Minibinder design against a Bacillales dUTPase

The target was dUTPase from Bacillales: MNLAKLFEIQMVLDAHIESKHPRQEGEDRISKKILALLVEVGECANEARFFKFWSNDQKPKTKALRMPTMMEEDKEYYNPTLEEFVDGLHFVLGLGIEIEFVSYSTLGYSPEADDLTDMFTLVYEMISRFKRYQSVFHYGILFDCYMTLGKMLGFTWEQIEVAYYEKNQINHLRQANGY

The starting binder was: MTEQQKKELKALKKLGKKLAKKTKGDPEMSAKAKRIAELADEEDEKNMGEIMKLQAEIVKKHPELKALIKPLVDLF

Predicted complex (target, then binder):
């Protein structure tokens, strides 16, 4: 995985957002990005469905139509669970940019859990610790845990990269079109 | 630097010294471990990225040394 390239691409999107939505004086945009990341992790869990003990459908949504259509030639499929994961990845990368740490390297060890339910809640815990300390060290732990979650969800690095590039382009188009 | 950042760097200095001792049979990794301790001793948060990179390279080659990192990661 080319992490330097992902940070570079994210910096361009963040600059685009900044040009359309400039920071207000005294605004704590890091806390807002942290909240957004918490939301995206929850949305990713909702698509992954494994924890929904009240449902007969506890398997991840990995193939869905982007738009309803009866025309076979118009059908476009995507992976909803992967899409929510890379939405969260945008905020993980954005947080690194906020603390001026874009040369990320793994710590060689990060906390991990035995199953997805505990792994998702562990990711929430690591986000909370990062909010408290906002250090490069805690960012590295958060990043490693987030990527471990992606692996546990069954995503390859190539899948994550492709999905990230696709969503990043959509986010640029949204900014250009008044979003 | 915050007090938390100083605490992290002091712990990483100790880790670098331990890694250097454990990698005496591998001069390249031992040199990297000594570099971790040097960078941490400068007490400059800007060094954290390079410290983490060097640590990751040592553990990639010597996976058994994860045991020395685990207490540091778990403590914070």
């Amino acid at each position: 995985m080319n992490l330097a390239k992902l940070f570079e691409i994210q910096m361009v999107l963040d600059a685009h957002i900044e040009s359309k939505h400039p920071r207000q004086e005294g605004e704590d945009r890091i806390s807002k990005k942290i909240l957004a990341l918490l939301v995206e992790v929850g949305e990713c869990a909702n698509e992954a469905r494994f924890f929904k003990f009240w449902s007969n459908d506890q398997k991840p949504k990995t193939k869905a139509l982007r738009m309803p259509t009866m025309m076979e030639e118009d059908k476009e499929y995507y992976n909803p669970t992967l899409e929510e994961f890379v939405d969260g990845l945008h905020f993980v990368l954005g947080l690194g940019i906020e603390i001026e740490f874009v040369s990320y390297s793994t710590l060689g060890y990060s906390p991990e859990a035995d199953d997805l339910t505990d792994m998702f809640t562990l990711v929430y815990e690591m986000i909370s610790r990062f909010k408290r300390y906002q250090s490069v060290f805690h960012y590295g732990i958060l990043f490693d845990c987030y990527m471990t979650l992606g692996k546990m969800l069954g995503f390859t690095w190539e899948q994550i990269e492709v999905a990230y590039y696709e969503k990043n382009q959509i986010n640029h188009l949204r900014q250009a079109n008044g979003y | 630097m915050t007090e938390q950042q100083k605490k992290e760097l002091k712990a990483l200095k100790k880790l670098g010294k331990k890694l250097a001792k454990k990698t005496k049979g591998d001069p390249e990794m031992s040199a990297k471990a000594k570099r971790i301790a040097e960078l941490a001793d400068e007490e400059d948060e800007k060094n954290m990225g390079e410290i983490m990179k060097l640590q990751a390279e040592i553990v990639k080659k010597h996976p058994e040394l994860k045991a020395l990192i685990k207490p540091l990661v778990d403590l914070f």

All structures and binding outcomes here were computational predictions, and none was measured in an assay.

Trial 1 changed binder Glu8 to Arg and Lys66 to Met. In silico, affinity declined relative to the starting design. Glu8, in helix 1, had hydrogen-bonded to target Ser135 and rested against Phe137, while Lys66, in helix 4, had only grazed target Gly108. The variant could not be placed reliably, so neither edit could be singled out.

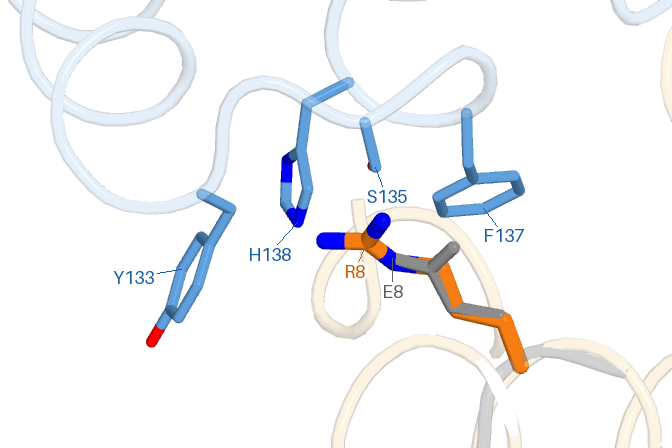
Glu8 to Arg, overlaid on the earlier pose, with the old side chain gray, the new one orange, and target Tyr133, Ser135, Phe137 and His138 blue. In every panel, a dashed line is a polar contact in that particular model; the text goes by what most predictions agree on, which may be fewer bonds.

Trial 2 introduced Met52 to Ile and Phe76 to Glu, which were predicted to lower binding. Met52, in helix 3, had lain against target Phe101 and Leu107, and the terminal Phe76 against target Phe137 and His138. No dependable pose emerged. A branched side chain at 52 may have fitted poorly, or a carboxylate at 76 may have disrupted nonpolar packing.

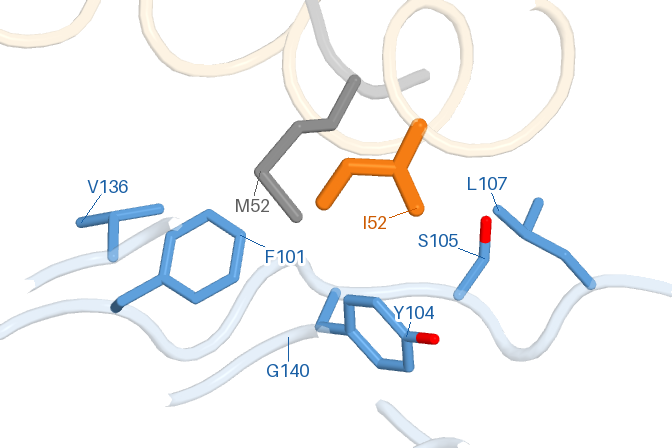
Met52 to Ile, with target Phe101, Leu107 and Val136.

In trial 3, with Gln4 to Ser and Gly49 to Lys, modelled binding weakened. Gln4, in helix 1, had leaned on target Tyr133, and Gly49, in helix 3, had just reached target Phe101. Serine might have been too short to reach the tyrosine, but the pose was too uncertain to tell.

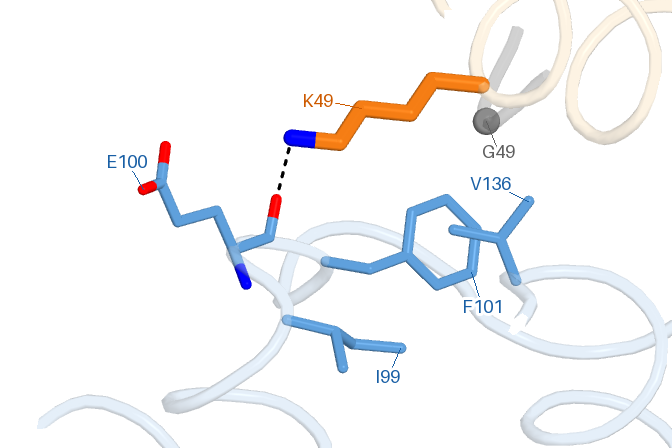
Gly49 to Lys, with target Glu100, Phe101 and Val136.

Trial 4 combined Met48 to His with Val73 to Met, and the computed effect was a reduction in binding. Met48, in helix 3, had touched target Val136, while Val73, in helix 4, had sat among target Tyr109, Pro111 and Ile141. Added polarity or length plausibly disturbed these hydrophobic contacts, though no reliable pose showed how.

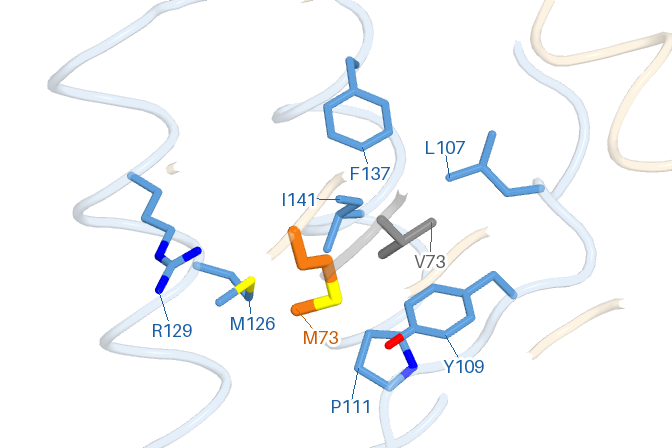
Val73 to Met, with target Tyr109, Pro111 and Ile141.

Trial 5 changed Met52 to Leu and Lys66 to Arg. Predicted affinity improved, and the variant became the current lead. Leu52 kept target Leu107 and exchanged Phe101 for Phe137, staying in hydrophobic company. Arg66 settled against target Gly108, which lysine had only brushed. Either edit could have supplied the gain.

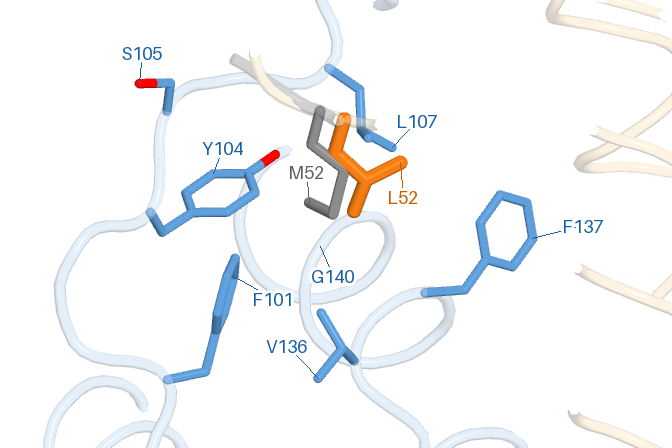
Met52 to Leu, with target Phe101, Leu107 and Phe137.

Trial 6 introduced Phe76 to Leu, which was predicted to raise binding and was kept. Leu76 still lay against target Phe137, while its backbone hydrogen bond moved from target Arg129 to His138. A smaller aliphatic side chain apparently provided enough nonpolar surface at the end of the chain.

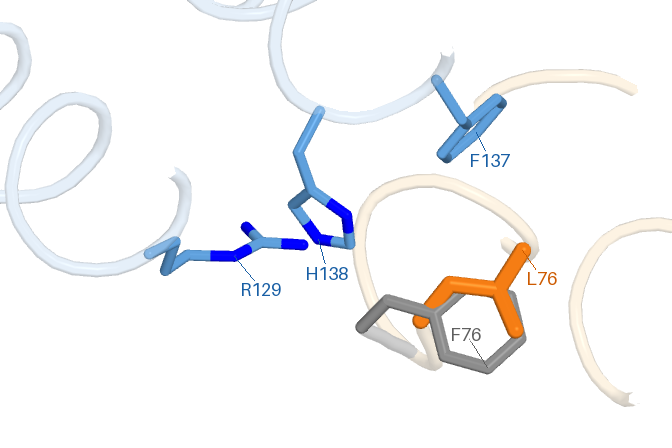
Phe76 to Leu, with target Arg129, Phe137 and His138.

In trial 7, with Gln4 to Glu and Gly49 to Gln, computed binding weakened sharply. In the current lead, Gln4 met target Tyr133 and Gly49 scarcely reached target Phe101. The variant had no trustworthy placement, and the contacts did not explain the drop.

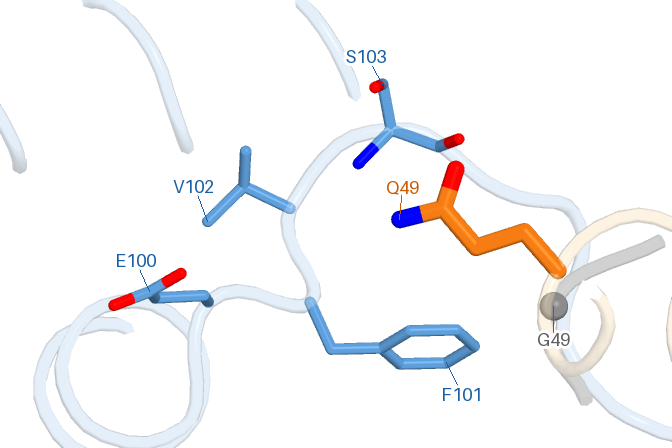
Gly49 to Gln, with target Glu100, Phe101, Val102 and Ser103.

Trial 8 changed Gln55 to Asn in helix 3. The predicted effect was an improvement, and the edit was carried forward. The shorter amide kept the hydrogen bond to the backbone of target Leu107 and now also nestled against that residue, as did binder Ile69. This closer fit seemed to outweigh the contacts lost by binder Leu52, Ala56 and Val59 with target Phe137, Thr106 and Gly108, respectively.

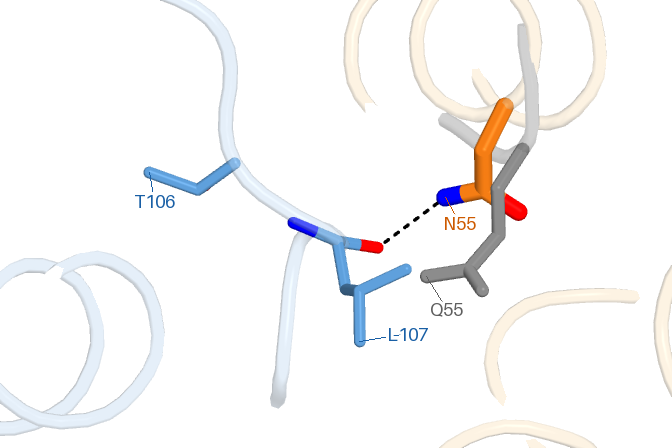
Gln55 to Asn, with target Thr106 and Leu107.

Trial 9 paired Met48 to Val with Lys70 to Glu. In silico, affinity fell far below that of the current lead. Val48 held target Val136 but no longer reached Phe137, and Glu70, in helix 4, stayed on target Tyr109. Binder Asn55 and Ile69 both lost their packing against target Leu107. A new hydrogen bond from binder Glu45 to the backbone of target Val136 apparently did not compensate.

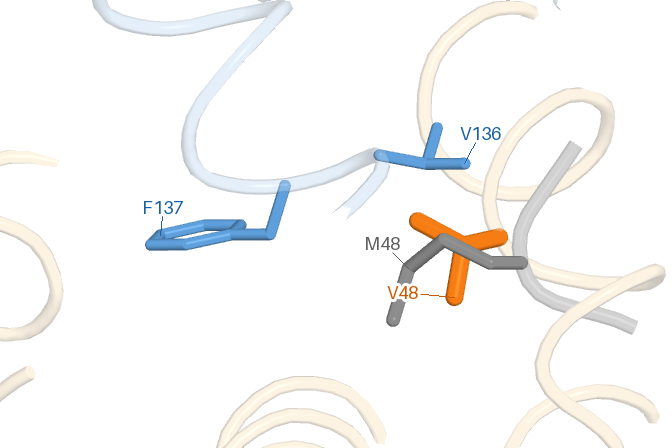
Met48 to Val, with target Val136 and Phe137.

Trial 10 introduced Ala56 to Leu and Ile69 to Thr, which were predicted to lower binding greatly. Ala56, in helix 3, had skimmed target Ser105 and Thr106, while Ile69, in helix 4, had bridged target Leu107 and Tyr109. Crowding at 56 or lost hydrophobic surface at 69 was plausible, but the pose was unresolved.

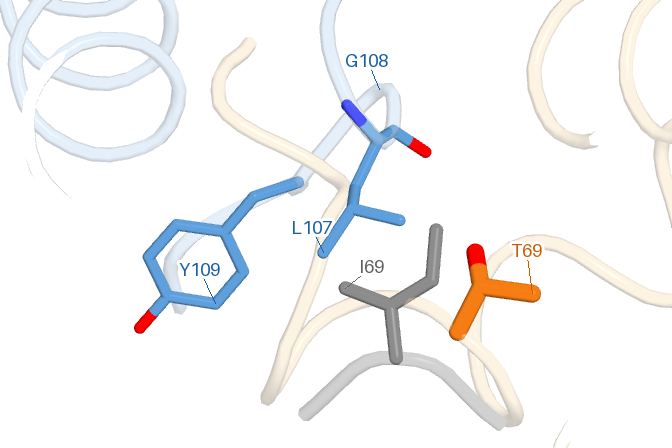
Ile69 to Thr, overlaid on the earlier pose, with target Leu107, Gly108 and Tyr109.

In trial 11, with Leu52 to Met, modelled binding held about steady, and the current lead kept leucine. Methionine retained target Leu107 and added Phe101 and Val136 without evident benefit. This hinted that Arg66 had mattered in trial 5, although the binder had since changed elsewhere.

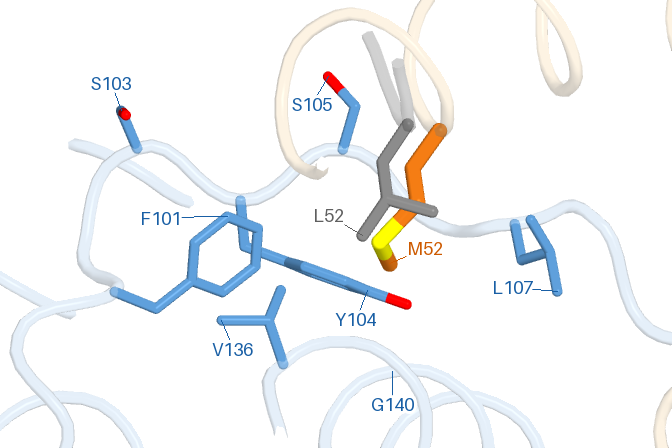
Leu52 to Met, with target Phe101, Leu107 and Val136.

Trial 12 changed Met48 to Phe, and the computed effect on binding was a reduction. The ring touched target Val136 but missed Phe137, and binder Asn55 lost its packing against target Leu107. Methionine's flexible chain probably spanned this surface better than a rigid ring could.

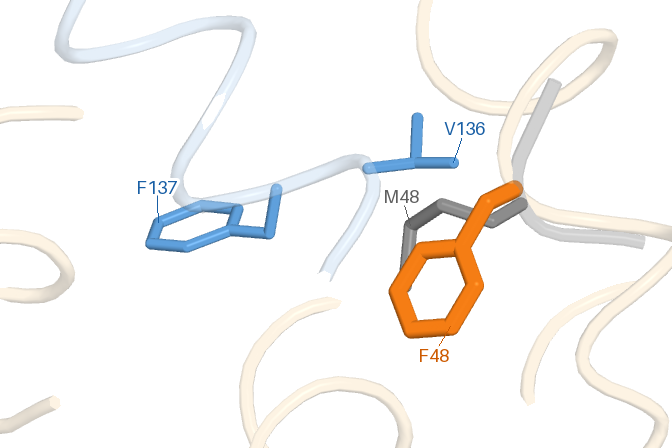
Met48 to Phe, with target Val136 and Phe137.

Trial 13 combined Gly49 to Met with Asn55 to Ala. Predicted affinity declined steeply. Gly49 had lain at the edge of target Ser103, and alanine could not replace the side-chain hydrogen bond from Asn55 to the backbone of target Leu107. That loss may have contributed, but the edits were not separated and no credible pose resulted.

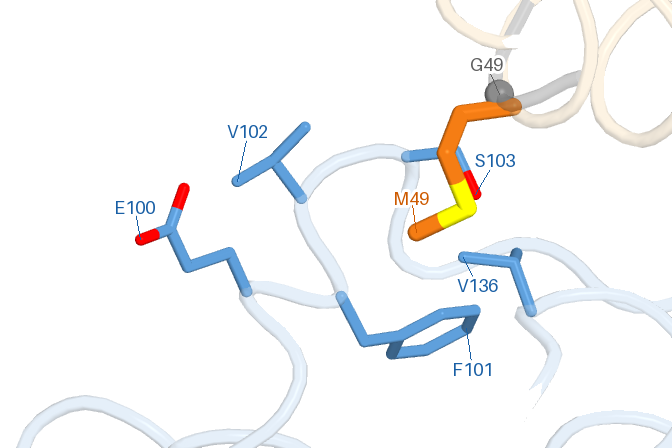
Gly49 to Met, overlaid on the earlier pose, with target Phe101, Ser103 and Val136.

Trial 14 introduced Gln4 to Glu and Ile69 to Val, which lowered computed binding by a wide margin. Glu4 stayed on target Tyr133 and gained a hydrogen bond to His138, and binder Leu72 reached target Phe137. However, Val69 held only target Tyr109, and neither it nor Asn55 packed against target Leu107 any longer, which seemed the likelier cause.

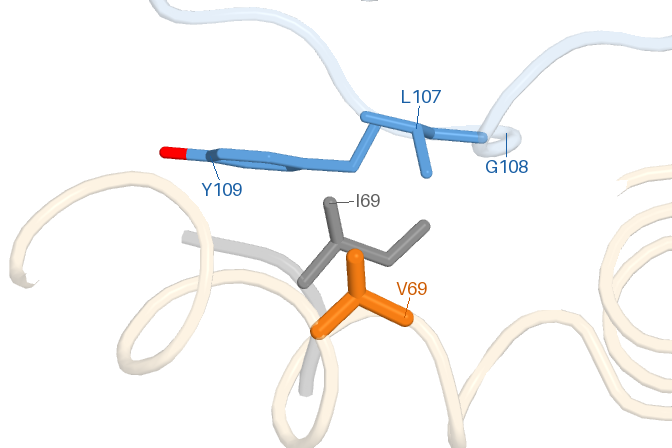
Ile69 to Val, with target Leu107, Gly108 and Tyr109.

In trial 15, with Val73 to Met alone, predicted binding weakened severely. Met73 kept valine's partners and added target Met126, while binder Lys53 and Val59 picked up target Ser105 and Gly108. Yet Asn55 and Ile69 again lost their packing against target Leu107, suggesting that the longer side chain had shifted the binder out of its seat.

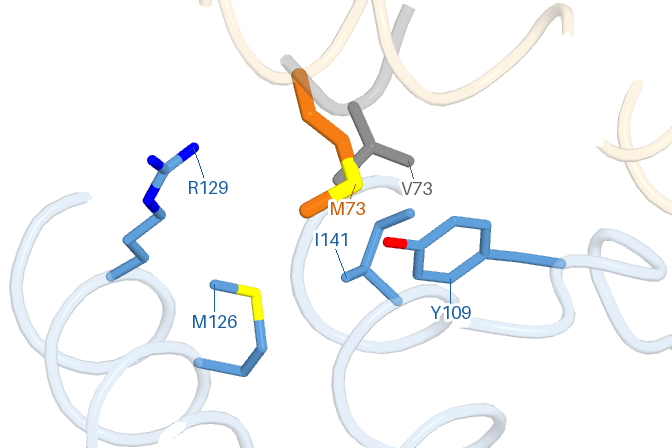
Val73 to Met, with target Tyr109, Met126, Arg129 and Ile141.

Trial 16 paired Leu15 to Glu with Glu45 to Ala, and the modelled effect was a large reduction in binding. Leu15, in helix 1, had made no lasting target contact, and Glu45, in helix 3, had only brushed target Ser135 and Val136. The variant could not be positioned with confidence. A charge at 15 might have disturbed the binder's own fold.

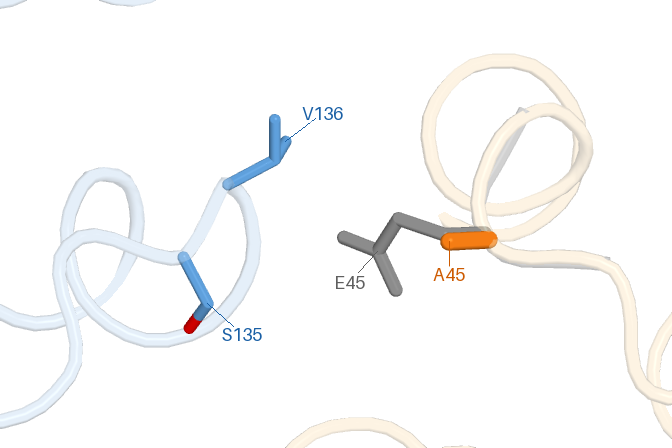
Glu45 to Ala, overlaid on the earlier pose, with target Ser135 and Val136.

Trial 17 changed Gln4 to Glu and Gly49 to Gln. In silico, affinity improved over the current lead, and both edits were kept. Glu4 lay against target Tyr133 and His138 and hydrogen-bonded to the latter. Gln49, whose amide could both donate and accept, hydrogen-bonded to the backbone of target Glu100, Val102 and Ser103 and to the Ser103 side chain, while resting on Phe101 and Val136. Binder Leu52 and Leu72 gained target Ser105 and Phe137, respectively, and Val73 lost a backbone hydrogen bond to target Arg129. The same edits had fared far worse in trial 7, where the only difference was glutamine at 55, so Asn55 may have seated the binder where these bonds could form.

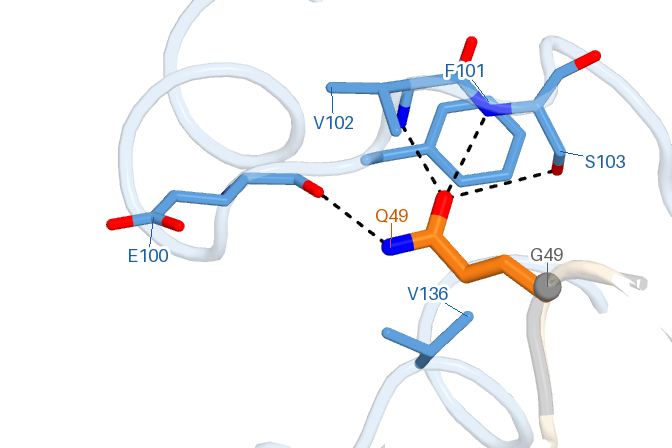
Gly49 to Gln, with target Glu100, Phe101, Val102, Ser103 and Val136.

Trial 18 introduced Leu15 to Asp, which was predicted to lower binding drastically. Leu15 had made only glancing contact with target Leu107, and the variant had no reliable pose. As with glutamate, a charge here may have disrupted packing between the binder's helices.

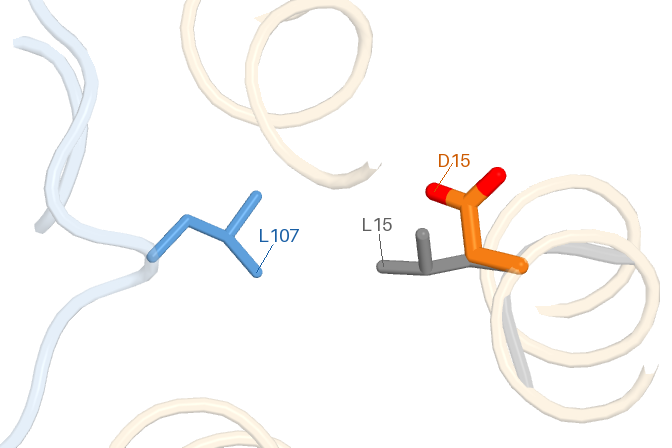
Leu15 to Asp, overlaid on the earlier pose, with target Leu107.

The best design came from trial 17 and was predicted to bind far better than the start, with a confidently modelled interface. It carried Gln4 to Glu, Gly49 to Gln, Met52 to Leu, Gln55 to Asn, Lys66 to Arg and Phe76 to Leu.

Its sequence was: MTEEQKKELKALKKLGKKLAKKTKGDPEMSAKAKRIAELADEEDEKNMQEILKLNAEIVKKHPELRALIKPLVDLL

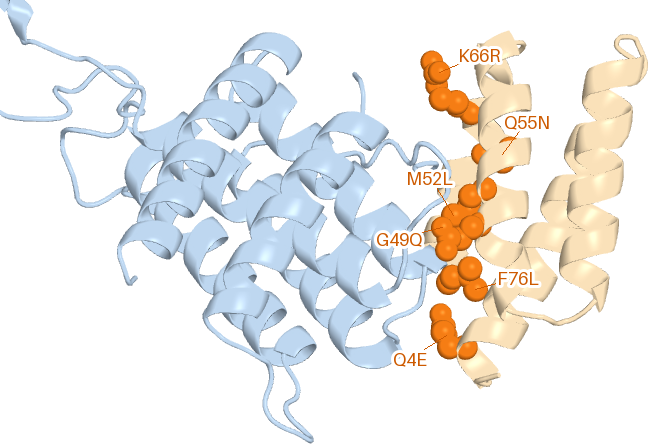
The whole final complex, with the target pale blue, the binder pale orange and the side chains that differ from the start as orange spheres.

Overall, the predictions favored a close fit around target Leu107 and Tyr109, with binder Asn55 bonding to the Leu107 backbone, Ile69 spanning both residues, a compact Val73 against Tyr109 and Ile141, and leucine or methionine at 52. Around target Val136 and Phe137, they favored a flexible Met48 and leucines at binder positions 12, 72 and 76. Polar side chains completed the interface: Glu8 toward target Ser135 and His138 and, as a pair once Asn55 was present, Glu4 toward target His138 and Gln49 along the target loop from Glu100 to Ser103.

The predictions disfavored acidic residues at binder position 15, an aromatic ring at 48 and methionine at 73. Smaller side chains at 48 or 69 also fared poorly, though only tested alongside other edits. Every variant seen to lose packing against target Leu107 was predicted to bind more weakly, whatever it gained elsewhere.